Biochemist: The target is a YfiR family protein from Sphingomonadales, possibly a single domain of it, and the binder is a 63-residue minibinder.

Target: MACRTALTRLLAALLIAGAAAPAGAQLRDDRVTAGFLPKLAHYVEWPEGARPGAGEPMTLCVLGIDPFGPILEQAARRQAVLGHRLAVRHLQDAGRAEGCAMAYVQGSSGRTTAAMLAALKGKPVLTVTDARFGEVRGMVHFAVQNGRVGFHIDDQAAADAGLGISSRLLGIARSVRQRGP

Starting binder: MEIDLNKLPDEEKAKDFLEVFKDLAKFVGPGDIDEYIEIIQFMSSPEPTKEMLEFYEELEKRK

The predicted pose of the binder on its target:
């Protein structure tokens, strides 16, 4: 009867750690993005009929998934734009987005994000998206590159909605889709 | 047409960032200065110009 030599099972468990960002970097990216998002309003011109009434807030809507939680509301609470405080409003979709001056849009998929953006198309609402959560772009599309938070601007889409974007904000964007002639 | 602004000269881009953050600073209260500096640092070039460093010193005095 052959003696089976038990070969020593040297399990070199090479734990290949996936390229996951550290939790602290993701929280920092959220803080920086949420901190800057309300400040965008200082660089946007809304058409006269779309501005808040006297004593009413300027509304920043979050459509669908909210990645920021209390960070965004805290940042918005400290802003005043054109003499109006910023108020954050959470909505499940674009169906009740009338009255939004700005909308952060994040669906459960690229398709649902695109559908919400399409429902806002041509309305005087500054649409905002984030590349960390999909490729579909609003008028302002945040992105993290080389450890820095930046954004891309679709100025043509803003023009189609009757919005003006200051050349100062355009000058610090990573890319600009220019409005047509 | 999409223009890639990351191809602009580093000096011109740094000036544009400084102008924006100086403009926004008037809406930032003393209790928010530390968070504002963090925003600037993580949205602008990692190698700040002398003018940016001077701006950080000015912001620190407002705390």
């Amino acid at each position: 009867m052959a003696c089976r030599t038990a070969l020593t099972r040297l399990l070199a468990a090479l734990l290949i750690a996936g390229a996951a960002a550290p939790a602290g970097a993701q929280l920092r990216d959220d803080r920086v993005t949420a901190g800057f998002l309300p400040k965008l309003a200082h660089y946007v011109e809304w058409p006269e009929g779309a501005r808040p009434g006297a004593g009413e807030p300027m509304t920043l809507c979050v459509l669908g998934i909210d990645p920021f939680g209390p960070i965004l509301e805290q940042a918005a609470r400290r802003q005043a734009v054109l003499g109006h405080r910023l108020a954050v409003r959470h909505l499940q979709d674009a169906g009740r987005a009338e009255g939004c001056a700005m909308a952060y849009v994040q669906g459960s998929s690229g398709r649902t994000t695109a559908a919400m953006l399409a429902a806002l198309k041509g309305k005087p609402v500054l649409t905002v998206t984030d590349a960390r959560f999909g490729e579909v772009r609003g008028m302002v599309h945040f992105a993290v590159q080389n450890g820095r938070v930046g954004f891309h601007i679709d100025d043509q889409a803003a023009a189609d909605a009757g919005l003006g974007i200051s050349s100062r904000l355009l000058g610090i964007a990573r890319s600009v889709r220019q409005r047509g002639p | 047409m999409e223009i890639d602004l990351n191809k602009l000269p580093d000096e011109e881009k740094a000036k544009d960032f400084l102008e924006v953050f100086k403009d926004l600073a008037k809406f930032v209260g003393p209790g928010d200065i530390d968070e504002y500096i963090e925003i600037i640092q993580f949205m602008s070039s990692p190698e700040p110009t002398k003018e940016m460093l001077e701006f950080y010193e000015e912001l620190e005095k407002r705390k």

What is the site like?

Structural biologist: It has a hydrophobic patch, including target Val32, Phe36, Phe151 and Ile172, bordered by arginines. Target Arg174 to Gln178 offer backbone for pairing with the binder's N-terminal segment. All structures and binding effects here are computed, and none has been checked by experiment. Each round is compared with the reference, the best design so far.

Biochemist: What happens with D32Q/F42W?

Structural biologist: It comes out behind in the prediction. Both edits lie in the binder's second helix. Gln32 still touches target Arg78 but lacks aspartate's salt bridge, while Trp42 keeps phenylalanine's contacts and adds target Arg148. Either the lost charge or the added bulk could be responsible.

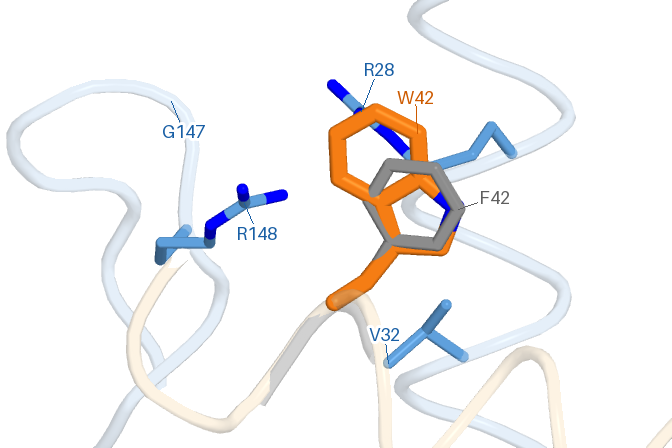
F42W beside target Arg28, Val32 and Arg148, with the old side chain gray, the new one orange and target residues blue. These views use one predicted model apiece and draw its polar contacts as dashes; a bond that most other predictions lack is treated as absent in the text.

Biochemist: And I39W?

Structural biologist: It is predicted to weaken binding greatly. Binder Ile39, in the second helix, lies against target Gly35 and Phe36. With tryptophan, no reliable bound arrangement emerges, which suggests there is too little room for an indole.

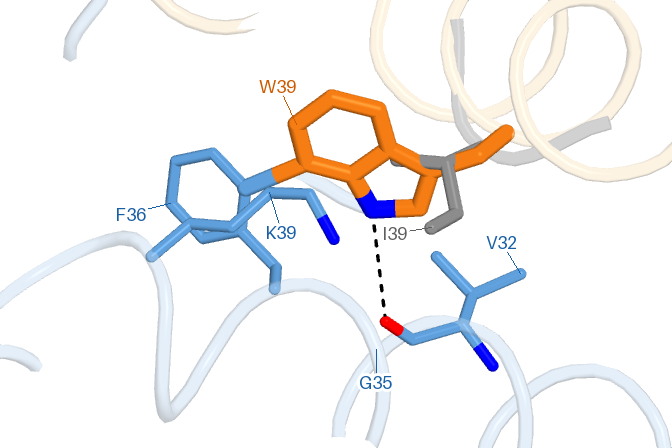
I39W with target Val32, Gly35, Phe36 and Lys39.

Biochemist: How does F27I/S45D fare?

Structural biologist: It falls far behind in the prediction. Binder Phe27, in the first helix, rests on target His42, and loop residue Ser45 only grazes target Arg148. The variant cannot be placed with confidence. Losing the aromatic ring may matter, but this round cannot separate the edits.

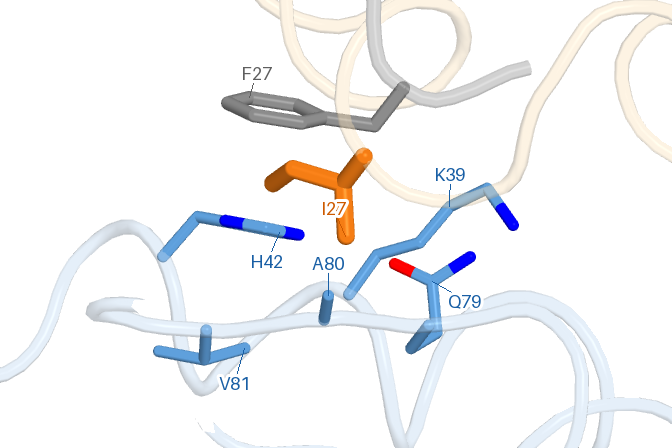
F27I, overlaid on the earlier design's pose, near target Lys39, His42 and Gln79.

Biochemist: What about M1L/F21Y?

Structural biologist: The pair is predicted to be strongly deleterious. In the reference, the binder's terminal Met1 pairs its backbone with target Gln178, and first-helix Phe21 contacts target Phe36. The variant's binding mode is uncertain. Burying a new hydroxyl could be costly, though M1L may also contribute.

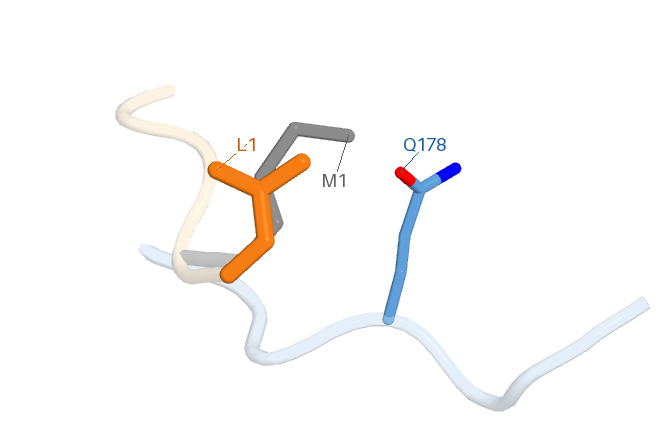
M1L next to target Gln178.

Biochemist: And L24I/E38K?

Structural biologist: Predicted binding is much weaker, with no dependable model of the complex. Binder Leu24, in the first helix, nestles among target Lys39, His42 and Tyr43, while second-helix Glu38 forms a salt bridge with target Arg31. Isoleucine branches closer to the backbone and may fit poorly, and lysine may repel the arginine.

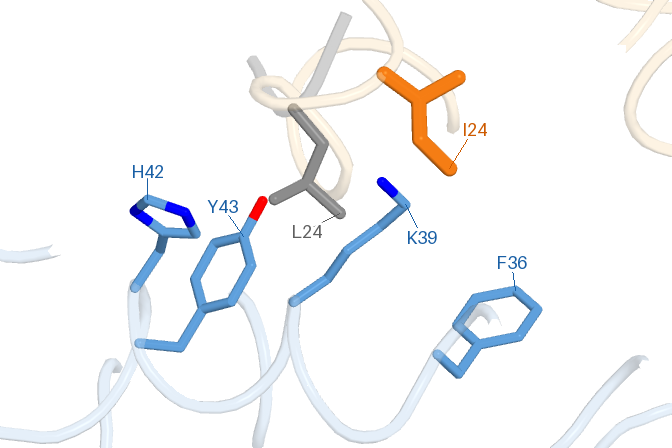
L24I among target Phe36, Lys39, His42 and Tyr43.

Biochemist: What does F27K do?

Structural biologist: It comes out far behind in the prediction. A flexible, charged chain replaces the ring that lies on target His42, and the binder no longer docks convincingly. Both replacements at this position fit the idea that aromatic packing matters, and this edit has no partner to share the blame.

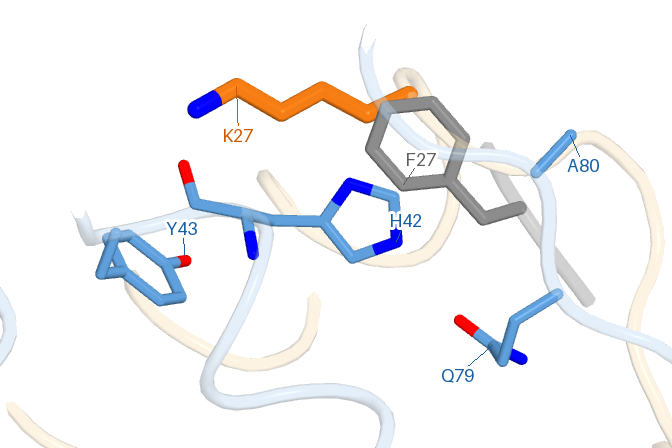
F27K, overlaid on the earlier design's pose, with target His42, Tyr43 and Gln79.

Biochemist: How about F17E?

Structural biologist: It is predicted to strengthen binding and becomes the reference. In the binder's first helix, Glu17 touches target Ile172, as phenylalanine does. Nearby contacts shift: binder Glu19 and Asp23 reach target Arg168, and binder Leu24 replaces Phe21 against target Phe36. A negative charge may suit this arginine-rich site, but the Ile172 contact alone does not explain the gain.

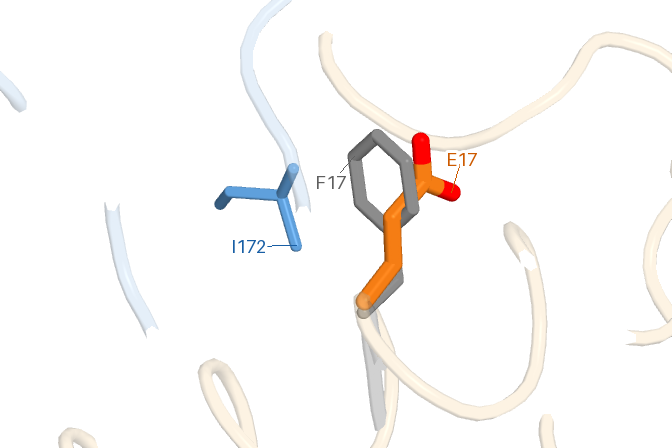
F17E beside target Ile172.

Biochemist: What happens with L5N/F42G?

Structural biologist: It comes out ahead in the prediction, and both edits carry forward. At binder loop position 5, asparagine gives up leucine's packing against target Gly171 but hydrogen-bonds to the backbone of target Leu170 and Ala173, a natural role for an amide. Binder Gly42 loses the ring's contacts with target Arg28 and Val32, yet keeps its backbone bond to target Val149. Neither edit can be credited alone.

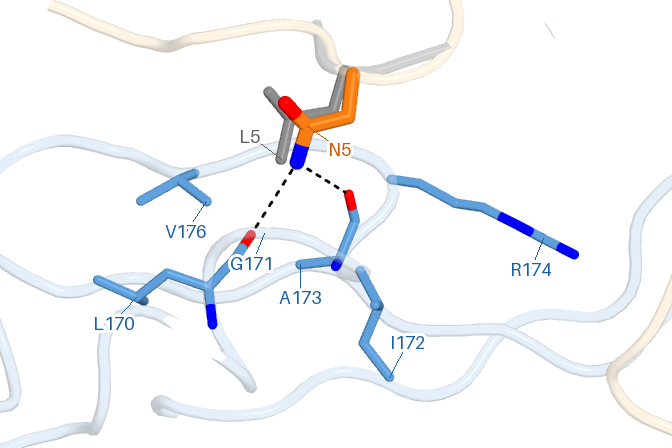
L5N with target Leu170, Gly171, Ala173 and Arg174.

Biochemist: And I39V?

Structural biologist: It is predicted to be neutral, so isoleucine stays. Valine preserves the contacts with target Gly35 and Phe36. Set beside the tryptophan result, this suggests a space suited to compact hydrophobic side chains.

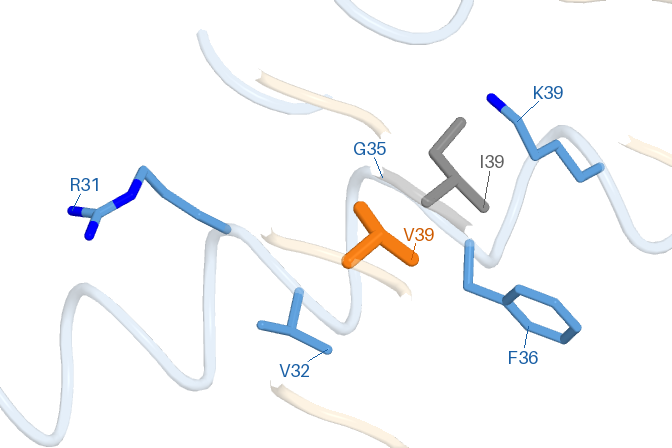
I39V near target Val32, Gly35 and Phe36.

Biochemist: What about E2Q/S45R?

Structural biologist: The prediction is essentially level, and the reference stands. In the binder's strand, Gln2 keeps glutamate's hydrogen bond to target Ser175 and its packing, so the charge seems dispensable. Binder Arg45 makes fuller contact with target Arg148 than serine does, but their like charges may offset that.

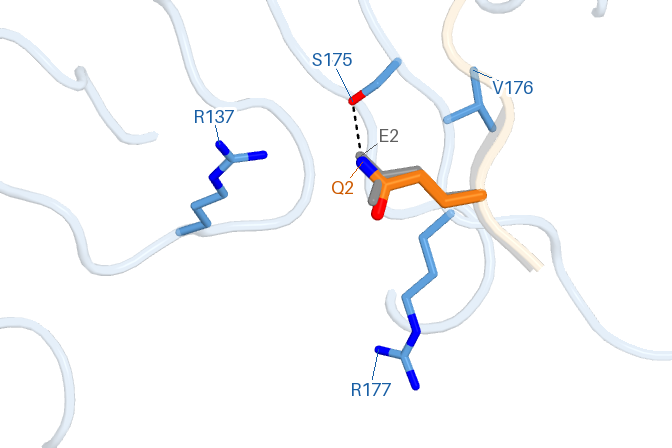
E2Q alongside target Arg137, Ser175, Val176 and Arg177.

Biochemist: How does I3L/S45W compare?

Structural biologist: Predicted binding is about the same, and neither edit is kept. Strand position 3 of the binder loses its backbone bond to target Val176 and its contact with target Gln178, while binder Trp45 settles against target Arg148. The changes may cancel, or both may matter little.

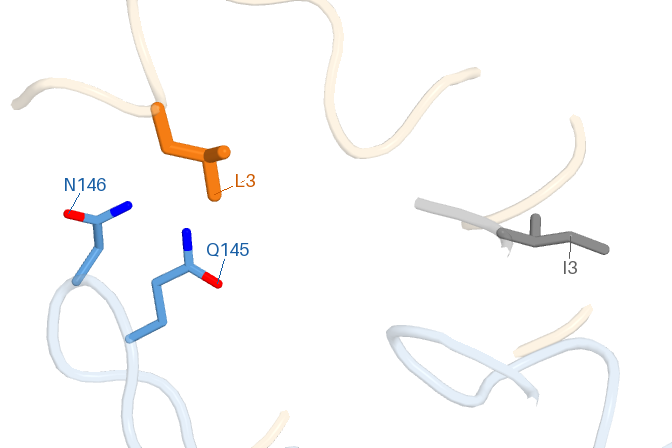
I3L, with the old binder overlaid on the new pose, near target Gln145 and Asn146.

Biochemist: And N6D/E19Y?

Structural biologist: It is predicted to be strongly deleterious. Binder loop position 6 goes from touching target Arg174 to forming a salt bridge with it, while first-helix position 19 trades its salt bridge with target Arg168 for packing. That helix also gains some contacts and loses others, including binder Glu17 with target Arg148 and Ile172, and binder Val20 with target Tyr43. It may sit less favorably, through either edit or both.

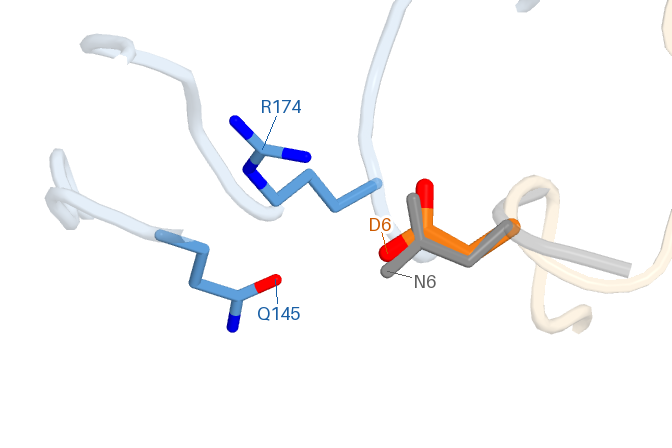
N6D with target Gln145 and Arg174.

Biochemist: What does M43E do?

Structural biologist: It is predicted to weaken binding sharply. Binder Met43, in the second helix, fits among target Val32, Phe36, Val149 and Phe151. Glutamate yields no trustworthy complex, probably because burying a charge in that hydrophobic pocket is expensive.

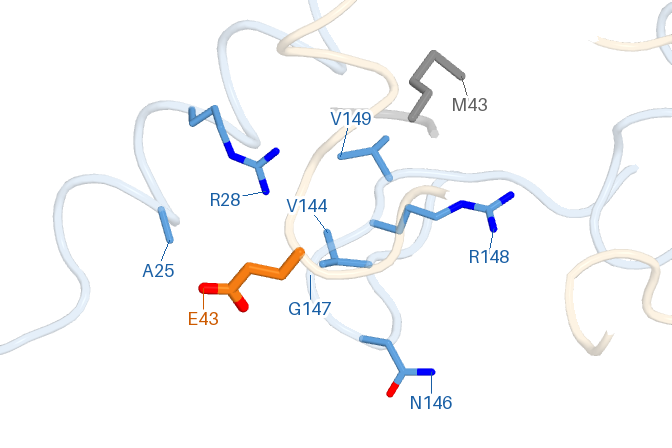
M43E, overlaid on the earlier design's pose, near target Arg28, Arg148 and Val149.

Biochemist: And E38V/M43W?

Structural biologist: That variant comes out far behind in the prediction. Binder Val38 still touches target Arg31 but cannot form the salt bridge, which passes to binder Glu35. Binder Trp43 stays in the pocket, reaching target Phe142 and Gly150 while losing target Val32 and the hydrogen bond to target Arg148. Crowding, the lost charge or both may outweigh the new contacts.

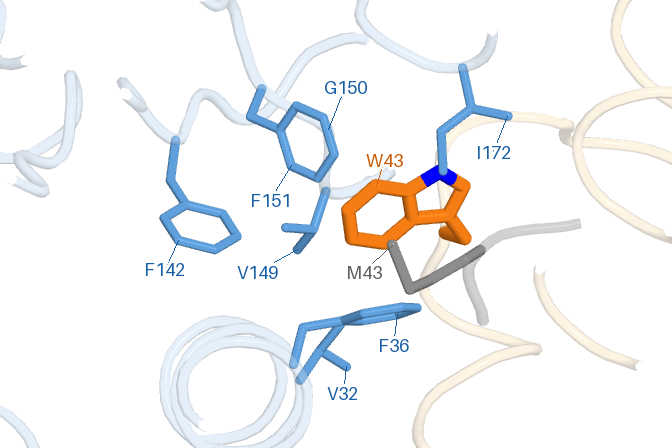
M43W among target Val32, Phe36, Phe142, Val149 and Phe151.

Biochemist: How about N6E?

Structural biologist: It is predicted to be neutral and is not retained. Binder Glu6 adds a salt bridge to the existing contact with target Arg174, but binder Glu17 and Met43 lose their polar links to target Arg148, possibly canceling any benefit.

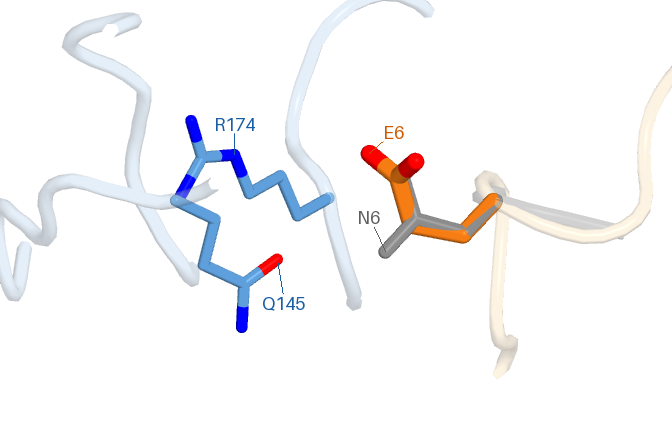
N6E beside target Gln145 and Arg174.

Biochemist: What happens with N6E/P46V?

Structural biologist: The pair is predicted to be beneficial and becomes the reference. Binder Glu6 still touches target Arg174 and now hydrogen-bonds to its backbone and to target Gln145. In the loop after the binder's second helix, Pro46 has no consistent contact, whereas Val46 and nearby Ser44 make backbone hydrogen bonds with target Arg148. Removing proline may free the loop to adjust. Since N6E alone is neutral, the gain appears to need P46V, by itself or in combination.

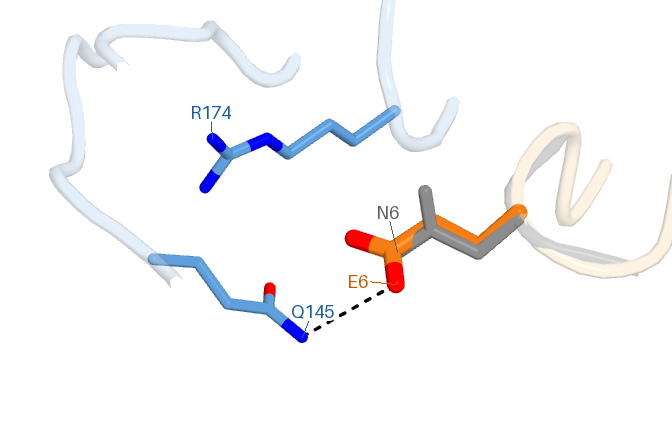
N6E in the double variant, with target Gln145 and Arg174.

Biochemist: And E19L/L24V?

Structural biologist: It comes out behind in the prediction. Binder Leu19 leans on target Arg168, which glutamate only brushes in this reference. The shorter binder Val24 keeps target Lys39 and Tyr43 but loses Phe36 and His42. Reduced packing is a plausible cause, although neither edit is examined alone.

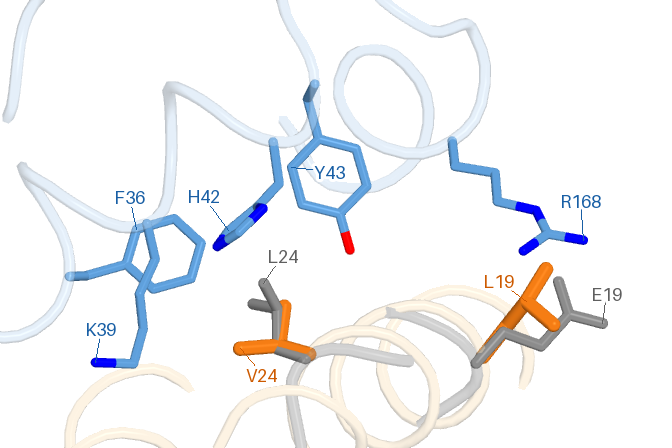
L24V and E19L with target Phe36, Lys39, His42, Tyr43 and Arg168.

Biochemist: Which design ranks highest overall?

Structural biologist: The one carrying L5N/N6E/F17E/F42G/P46V. It is far ahead of the start in the prediction, with a confidently modeled interface.

Its sequence: MEIDNEKLPDEEKAKDELEVFKDLAKFVGPGDIDEYIEIIQGMSSVEPTKEMLEFYEELEKRK

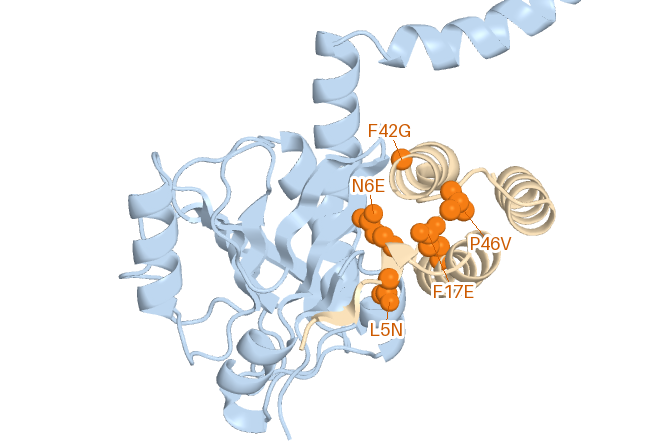
The final complex, with the target pale blue, the binder pale orange and side chains that differ from the start as orange spheres.

Biochemist: So what does this target want from a binder?

Structural biologist: The predictions favor a closely fitted hydrophobic center: binder Met43 in the pocket of target Val32, Phe36 and Phe151, a compact isoleucine or valine at binder position 39, and binder Phe27 against target His42. Binder Leu24 also seems preferred, though that evidence comes from paired edits.

Around the center, they favor polar contacts. In the best design, binder Asp23, Asp32, Glu35, Glu38 and Glu47 pair with target arginines, and glutamate outranks phenylalanine at binder position 17. Binder Asn5 and Glu6 hydrogen-bond to the target's backbone, Gly42 holds target Val149 without a side chain, and the loop carrying Val46 engages target Arg148. Binder positions 2, 3 and 45 look more tolerant.

The predictions argue against charge at binder positions 27 and 43 and bulk at 39. Less certainly, they disfavor tryptophan at 43 and removing the acids at 32 or 38. An added salt bridge or contact is no guarantee of better predicted binding when existing interactions are lost along the way.